Target, a contact-dependent growth inhibition system immunity protein from Pseudomonadota: MQNLKEIYISNYKTFDYFVNAYFHQDWREEAKNSEAILELFLTSEDIENIRSLKKDVENIIENEDINQFFTKNVRYFDPKYDFLESGIWQGVSNEAWFKFVDNKLDIFLS

Starting binder, a nanobody numbered sequentially along its chain: QVQLVESGGGLVQAEGSLRLSCLVSGDVSGPYTMGWYRQAPGKQREFVARIFRGGNTNYADSVRGRFTISKDNSKKTLYLQMGSLQPEDTAVYYCRLQSFSSYWGQGTQVTVSS

Predicted structure:
């Protein structure tokens, strides 16, 4: 069984950076949920890095099997166990999560 | 090509203070964030504090209000000011720089006696 983190994430360098830097083993010490993590990225990174993430997310949605891609490349976050700020678990599919990220980036960059 | 060297660890009494330093050598291209992690004997390495390129900071709940992360870009040095130290803060402290690659220092031992 191959190490999911090592397989070909280099095709999406900024997405790889995003998940490794922001969804590290203890990321819940920094944010309550993935929306808060994305806000942290948006307030902390240069505009060019944000554009680069948007490009990677668009290409992932367009070209990859989303469930297979997520399982291989995202180690410490599962959208099924993401939760609202109320502290109640309400998960989404991997596909819905990618679309959420894509839409948030669209709004930010418009 | 990027190297991280920690210093400033040592033995300190409970309620004492220490300042850790992490000297960054080499060139970092692309986005990055830096932080401190720690590992106590028999435990997994855990997040302590992080500083982003733009200056925002985050802390683990266990150290919030007691530790302060900062950086001096002209000296290429990351700092961790540790106050109100307790025996449970005893660990090897690691500097981390995360860019497209992840870089770790070799660690510096902090021991807090009661």
């Amino acid at each position: 069984m191959q190490n999911l983190k090592e397989i070909y994430i280099s095709n999406y360098k900024t997405f790889d950076y995003f998940v490794n830097a922001y969804f590290h083993q203890d990321w819940r010490e920094e944010a309550k949920n993935s929306e808060a993590i994305l806000e942290l990225f948006l307030t902390s990174e240069d505009i060019e890095n944000i554009r680069s993430l948007k490009k990677d997310v668009e290409n992932i949605i367009e070209n990859e099997d989303i469930n297979q891609f997520f399982t291989k490349n995202v180690r410490y976050f599962d959208p099924k166990y993401d939760f609202l700020e109320s502290g109640i678990w309400q998960g989404v599919s991997n596909e819905a999560w990618f679309k959420f990220v894509d839409n948030k980036l669209d709004i930010f960059l418009s | 090509q990027v190297q991280l060297v920690e210093s400033g660890g040592g033995l300190v009494q409970a309620e004492g203070s220490l300042r850790l330093s992490c000297l960054v050598s080499g060139d970092v291209s692309g986005p990055y964030t830096m932080g401190w992690y720690r590992q106590a004997p028999g435990k997994q390495r855990e997040f302590v504090a992080r500083i982003f390129r733009g200056g925002n900071t985050n802390y683990a709940d266990s150290v919030r209000g007691r530790f302060t992360i900062s950086k001096d870009n002209s000296k290429k040095t990351l700092y961790l000011q540790m106050g109100s130290l307790q025996p449970e803060d005893t660990a090897v402290y690691y500097c981390r720089l995360q860019s497209f690659s992840s870089y770790w220092g070799q660690g510096t031992q902090v021991t807090v006696s009661s």

The site was a largely helical, acidic surface of the target. The binder's CDR3 lay against target residues Lys13, Tyr17, Asn20 and Ala21, its CDR2 ran from Glu30 across Tyr22 and Leu40 to Ser44 and Asp46, and its framework met the stretch from His24 to Glu30. All structures and rankings here were computed predictions of binding, not measurements. Each candidate was compared with the parent sequence, the best design up to that point.

Serine in place of Thr33, in CDR1, ranked about level with the parent sequence. Threonine had only grazed the target's Tyr17 and Ala21, and serine still brushed Tyr17, so the missing methyl group seemed to matter little. Thr33 stayed.

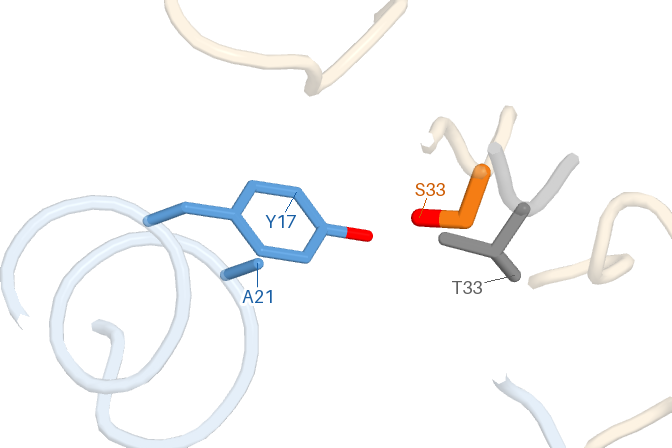
Serine in place of Thr33 near target Tyr17 and Ala21, with the old side chain gray, the new one orange and target residues blue. Only one of the repeated predictions is pictured each time, with dashes for its possible hydrogen bonds; the description keeps to bonds found in a majority of the models.

With phenylalanine in place of Arg50, in CDR2, the candidate ranked far lower. Arginine had formed a salt bridge with the target's Glu30 and a hydrogen bond to the backbone of Ala21. A nonpolar ring can supply neither, and no reliable binding arrangement emerged.

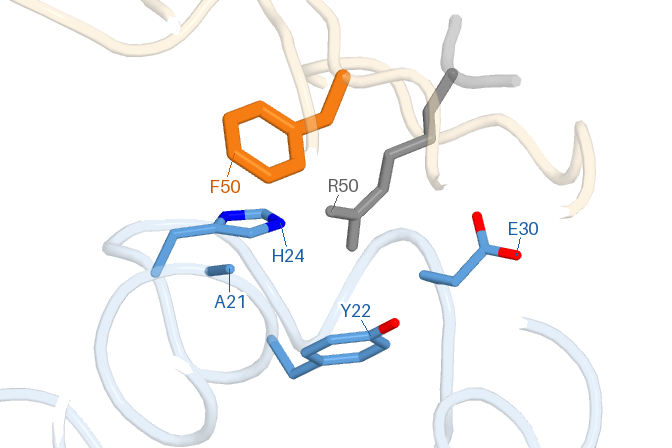
Phenylalanine in place of Arg50, with target Ala21, Tyr22, His24 and Glu30.

Tyrosine in place of Arg50 ranked lower. Its placement on the target was also uncertain. A hydroxyl can donate a hydrogen bond, but it presumably could not stand in for a positive charge beside the target's Glu30. Arg50 was retained.

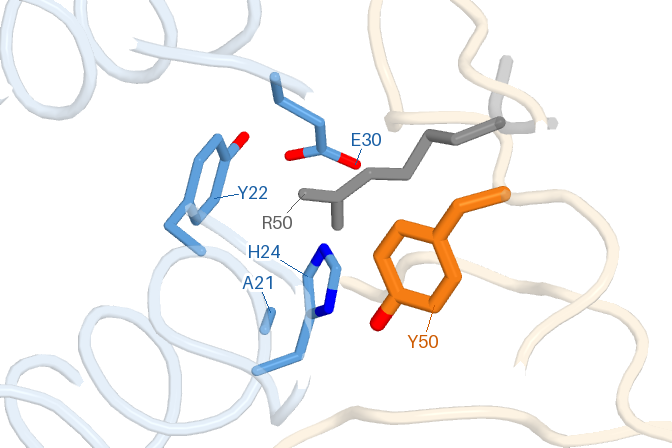
Tyrosine in place of Arg50, with target Ala21, Tyr22, His24 and Glu30.

Aspartate in place of Asn58, in CDR2, sent the candidate far lower in rank. Asparagine had rested against the target's Glu30 and hydrogen-bonded to it. The mutant could not be placed with confidence, plausibly because two negative charges would now face each other.

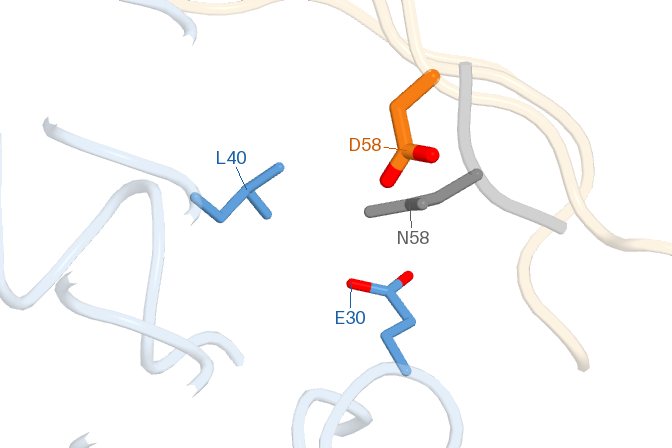
Aspartate in place of Asn58, with target Glu30 and Leu40.

The candidate with tryptophan in place of Ser99, in CDR3, ranked far lower. Serine had made only glancing contact with the target's Tyr17. The large ring may have lacked room, though without a dependable structure this remained a guess.

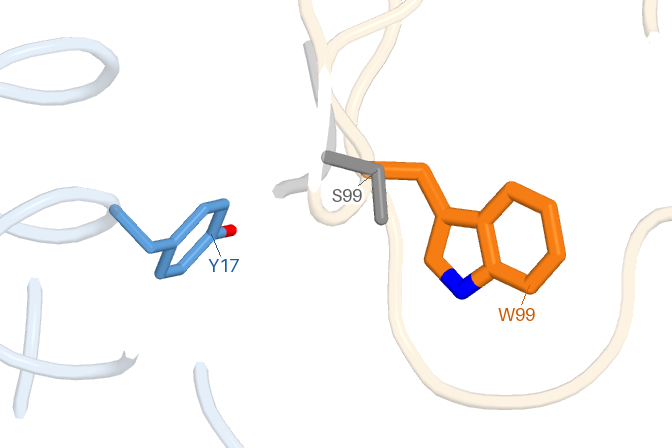
Tryptophan in place of Ser99 near target Tyr17, with the variant laid onto the earlier design's pose.

Leucine in place of Asn58 ranked far higher and became the parent sequence. It gave up the hydrogen bond to the target's Glu30 but still packed against that residue, probably suiting the nonpolar part of its side chain and nearby Leu40. In the binder's framework, Tyr37 now hydrogen-bonded to Glu30 and lay against the target's Asp26, while Arg45 formed a salt bridge with Asp26. Binder Pro31 and Gln98 lost their packing against target Asn49 and Asn20, respectively.

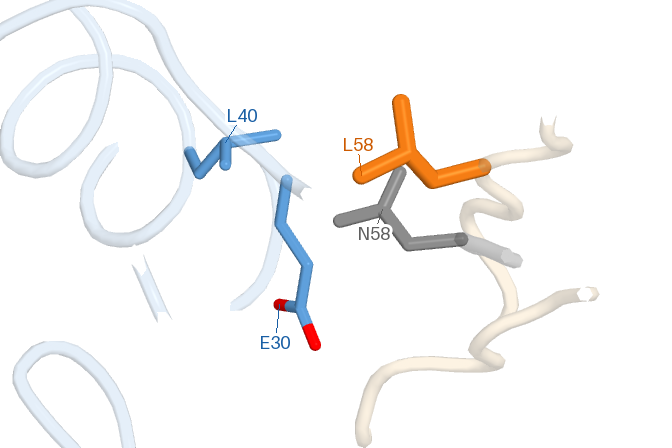
Leucine in place of Asn58, with target Glu30 and Leu40.

Isoleucine in place of Thr33 ranked lower. Where threonine had skimmed the target's Tyr17, Tyr22 and Glu45, isoleucine pressed against Ala21 and Tyr22, and binder Arg50 lost its hydrogen bond to the Ala21 backbone. Since serine had been tolerated, the added bulk may have crowded out that bond.

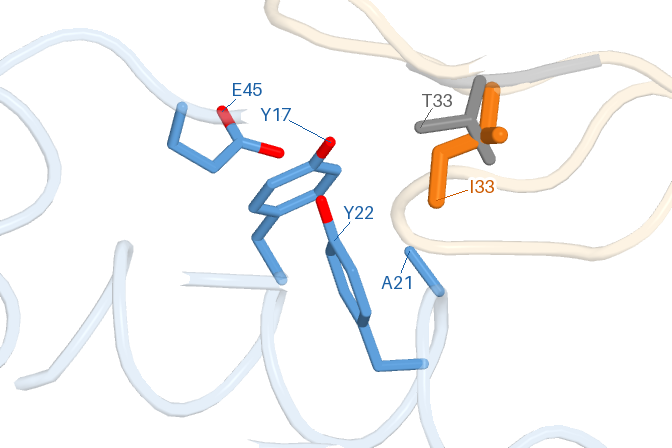
Isoleucine in place of Thr33, with target Tyr17, Ala21, Tyr22 and Glu45.

A lower rank followed from proline in place of Ser99. In the current parent sequence, serine shared a backbone hydrogen bond with the target's Ala21, whereas proline merely packed against Asn20 and Ala21. Proline has no amide hydrogen and restricts the backbone, which may also explain why binder Arg96 and Phe100 came away from target His24 and Lys13.

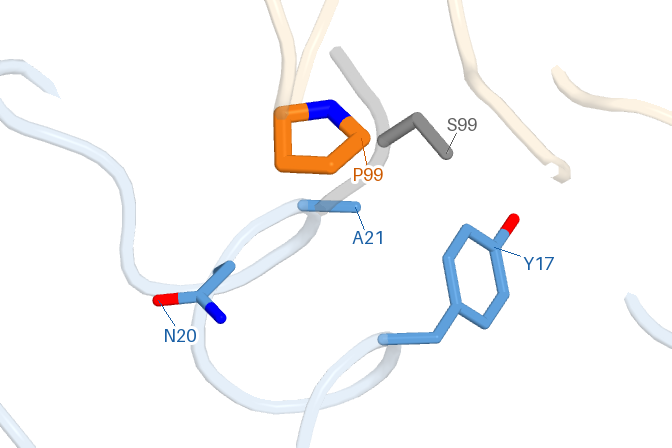
Proline in place of Ser99, with target Tyr17, Asn20 and Ala21.

Tyrosine in place of Arg96, in CDR3, ranked lower. Arginine had lain against the target's His24 and formed a salt bridge with Asp26, but tyrosine found no lasting contact. The binder shifted, gaining contacts elsewhere while losing those of its Tyr37 and Arg45. The positive charge probably helped anchor this side of the interface.

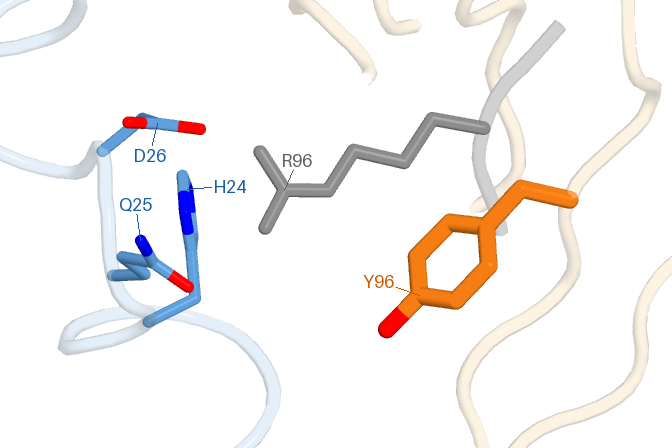
Tyrosine in place of Arg96, with target His24, Gln25 and Asp26.

Lysine in place of Phe52, in CDR2, left the rank essentially unchanged. The ring had covered the target's Tyr22, Leu40 and Ser44. Lysine kept Tyr22 and Ser44 and added a hydrogen bond to the Ala21 backbone. As the binder shifted, its CDR1 gained hydrogen bonds to target Tyr17 and its Tyr37 and Arg45 lost their partners, an apparently even trade. Phe52 stayed.

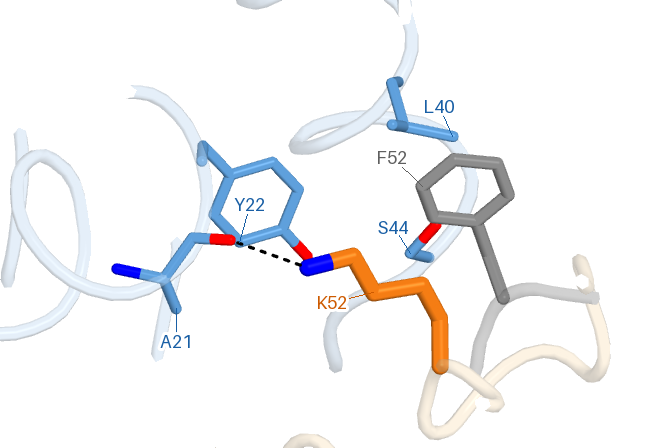
Lysine in place of Phe52, with target Ala21, Tyr22, Leu40 and Ser44.

With leucine in place of Gly54, in CDR2, the candidate ranked higher and became the parent sequence. Glycine's backbone hydrogen bond to the target's Ser44 survived, and the new side chain settled against Ser44 and Glu45. Binder Asn56 moved its hydrogen bond from the target's Thr43 backbone to Ser44. The benefit likely came from covering surface that glycine had left bare.

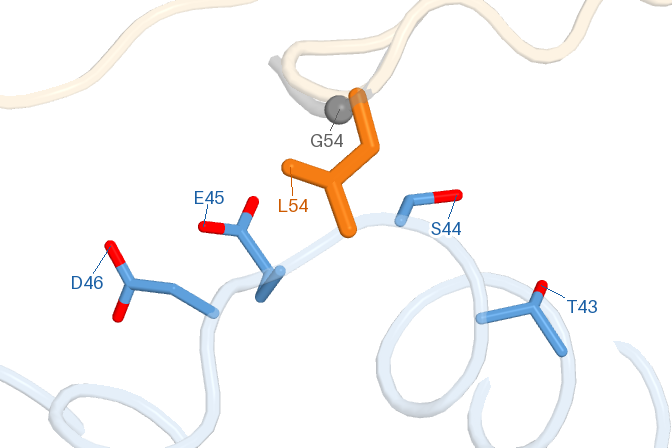
Leucine in place of Gly54, with target Thr43, Ser44, Glu45 and Asp46.

Lysine in place of Arg53, in CDR2, ranked lower. Arginine had formed salt bridges with the target's Glu45 and Asp46, while lysine only brushed Ser44 and Asp46. The backbone bond between binder Ser99 and target Ala21 also disappeared. Charge alone seemed insufficient without arginine's longer reach and broad guanidinium group.

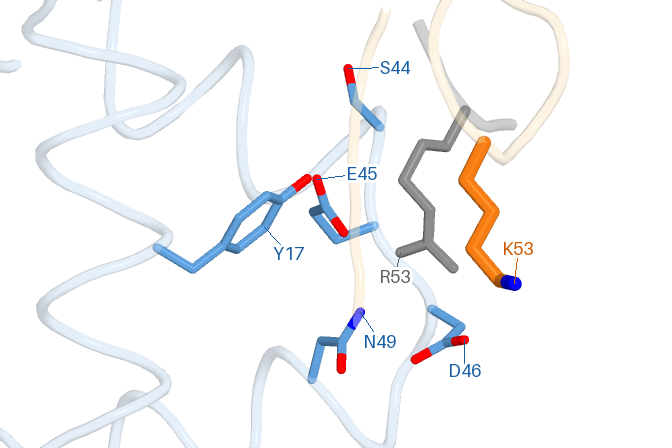
Lysine in place of Arg53, with target Ser44, Glu45 and Asp46.

Asparagine in place of Leu58, a return to the starting residue, ranked far lower. The hydrogen bond to the target's Glu30 came back, but packing against Leu40 was lost, along with binder Tyr37's contacts with target Asp26 and Glu30. This supported the inference that nonpolar packing was worth more here than a direct hydrogen bond.

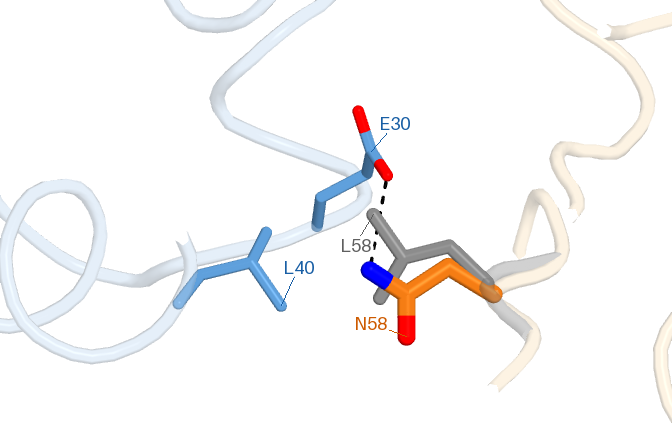
Asparagine in place of Leu58 near target Glu30 and Leu40, with the old binder laid onto the new pose.

The candidate carrying proline in place of Asn56, in CDR2, ranked far lower. Proline still touched the target's Ser44 but lacked asparagine's hydrogen bond to it. CDR3 gained hydrogen bonds to target Asn20 while losing the Arg96 salt bridge and the Ser99 backbone bond. Such distant changes suggested that a stiffened loop had disturbed the wider fit.

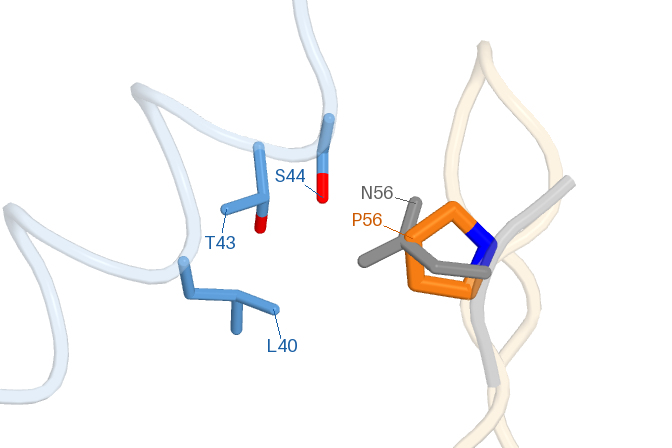
Proline in place of Asn56, with target Leu40, Thr43 and Ser44.

Isoleucine in place of Phe100, in CDR3, ranked much the same as the parent sequence. It kept the packing against the target's Asp16 and Tyr17 and lost that against Lys13, so an aromatic ring appeared unnecessary. The mutation was not carried forward.

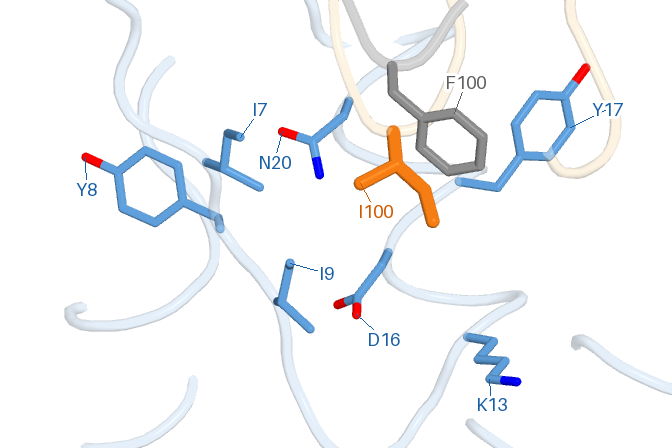
Isoleucine in place of Phe100, with target Lys13, Asp16, Tyr17 and Asn20.

Valine in place of Leu58 ranked lower. Leucine had fitted against the target's Glu30 and Leu40, which valine scarcely reached. The position seemed to need length as well as nonpolar character.

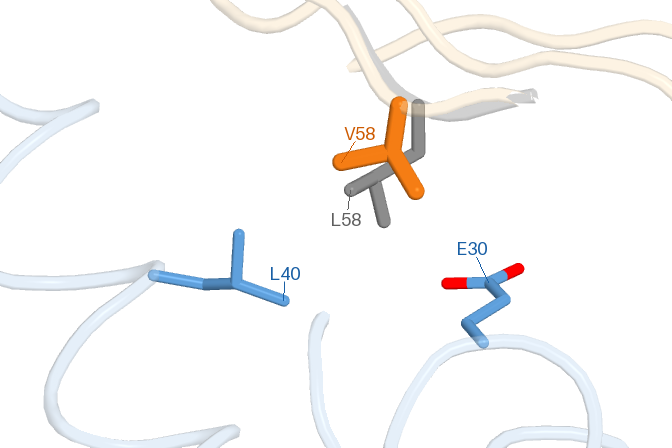
Valine in place of Leu58, with target Glu30 and Leu40.

With asparagine in place of Arg50, the rank was lower. Arginine's salt bridge to the target's Glu30 and its hydrogen bonds to His24 and the Ala21 backbone gave way to a faint touch on Glu30. Like the aromatic replacements, asparagine lacked the long, positively charged side chain that this spot appeared to need.

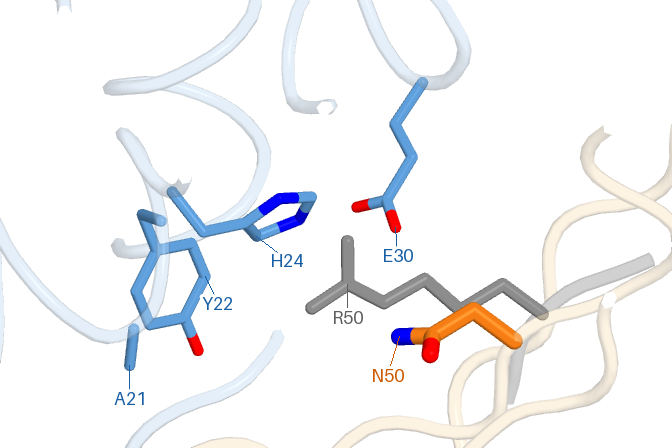
Asparagine in place of Arg50, with target Ala21, Tyr22, His24 and Glu30.

Tyrosine in place of Gln98, in CDR3, ranked higher and was kept. Glutamine had hydrogen-bonded to the backbone of the target's Asn20 and rested on Ala21 and His24. Tyrosine gave up that bond, kept the packing and extended to Glu30, which it both touched and hydrogen-bonded. Binder Arg50 stopped packing against Glu30 but retained its salt bridge. A ring tipped with a hydroxyl probably suited this mixed polar and nonpolar patch.

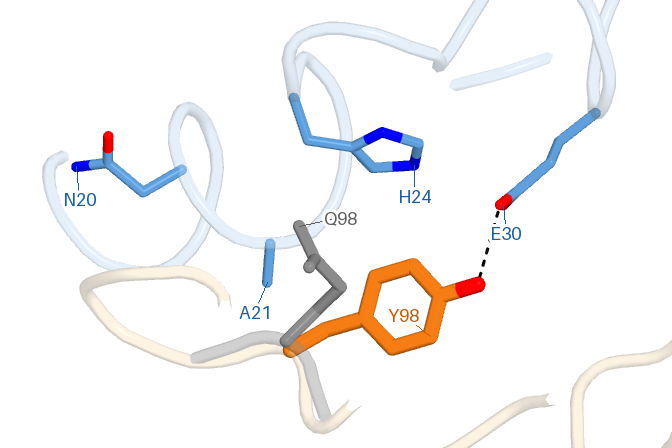
Tyrosine in place of Gln98, with target Asn20, Ala21, His24 and Glu30.

The best design combined Leu54, Leu58 and Tyr98, and it ranked far higher than the starting binder, with a confidently predicted interface.

Final sequence: QVQLVESGGGLVQAEGSLRLSCLVSGDVSGPYTMGWYRQAPGKQREFVARIFRLGNTLYADSVRGRFTISKDNSKKTLYLQMGSLQPEDTAVYYCRLYSFSSYWGQGTQVTVSS

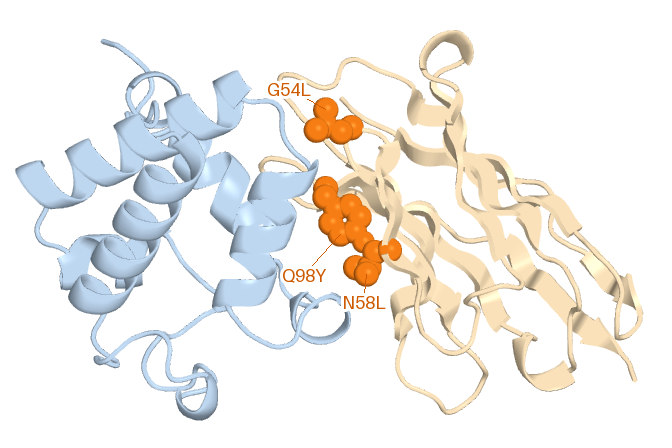
The whole final complex, with the target pale blue, the binder pale orange and side chains that differ from the start as orange spheres.

The predictions favored arginines facing this target's acidic residues: binder Arg50 at Glu30, Arg53 at Glu45 and Asp46, and Arg96 at Asp26, joined by framework Arg45. Around the target's Glu30, they favored a nonpolar side chain of leucine's length at binder position 58 and a tyrosine at 98, with Tyr37 also hydrogen-bonding there. Near the target's Ser44, they favored leucine at 54 and retaining the hydrogen bond from Asn56. Binder positions 52 and 100 contributed packing but tolerated lysine and isoleucine, respectively. Small residues appeared to suit 33 and 99, the latter leaving its backbone free to pair with the target's Ala21. The predictions disfavored replacing the tested arginines, even with lysine at 53, as well as polar, acidic or short residues at 58, added bulk at 33 or 99, and proline at 56 or 99.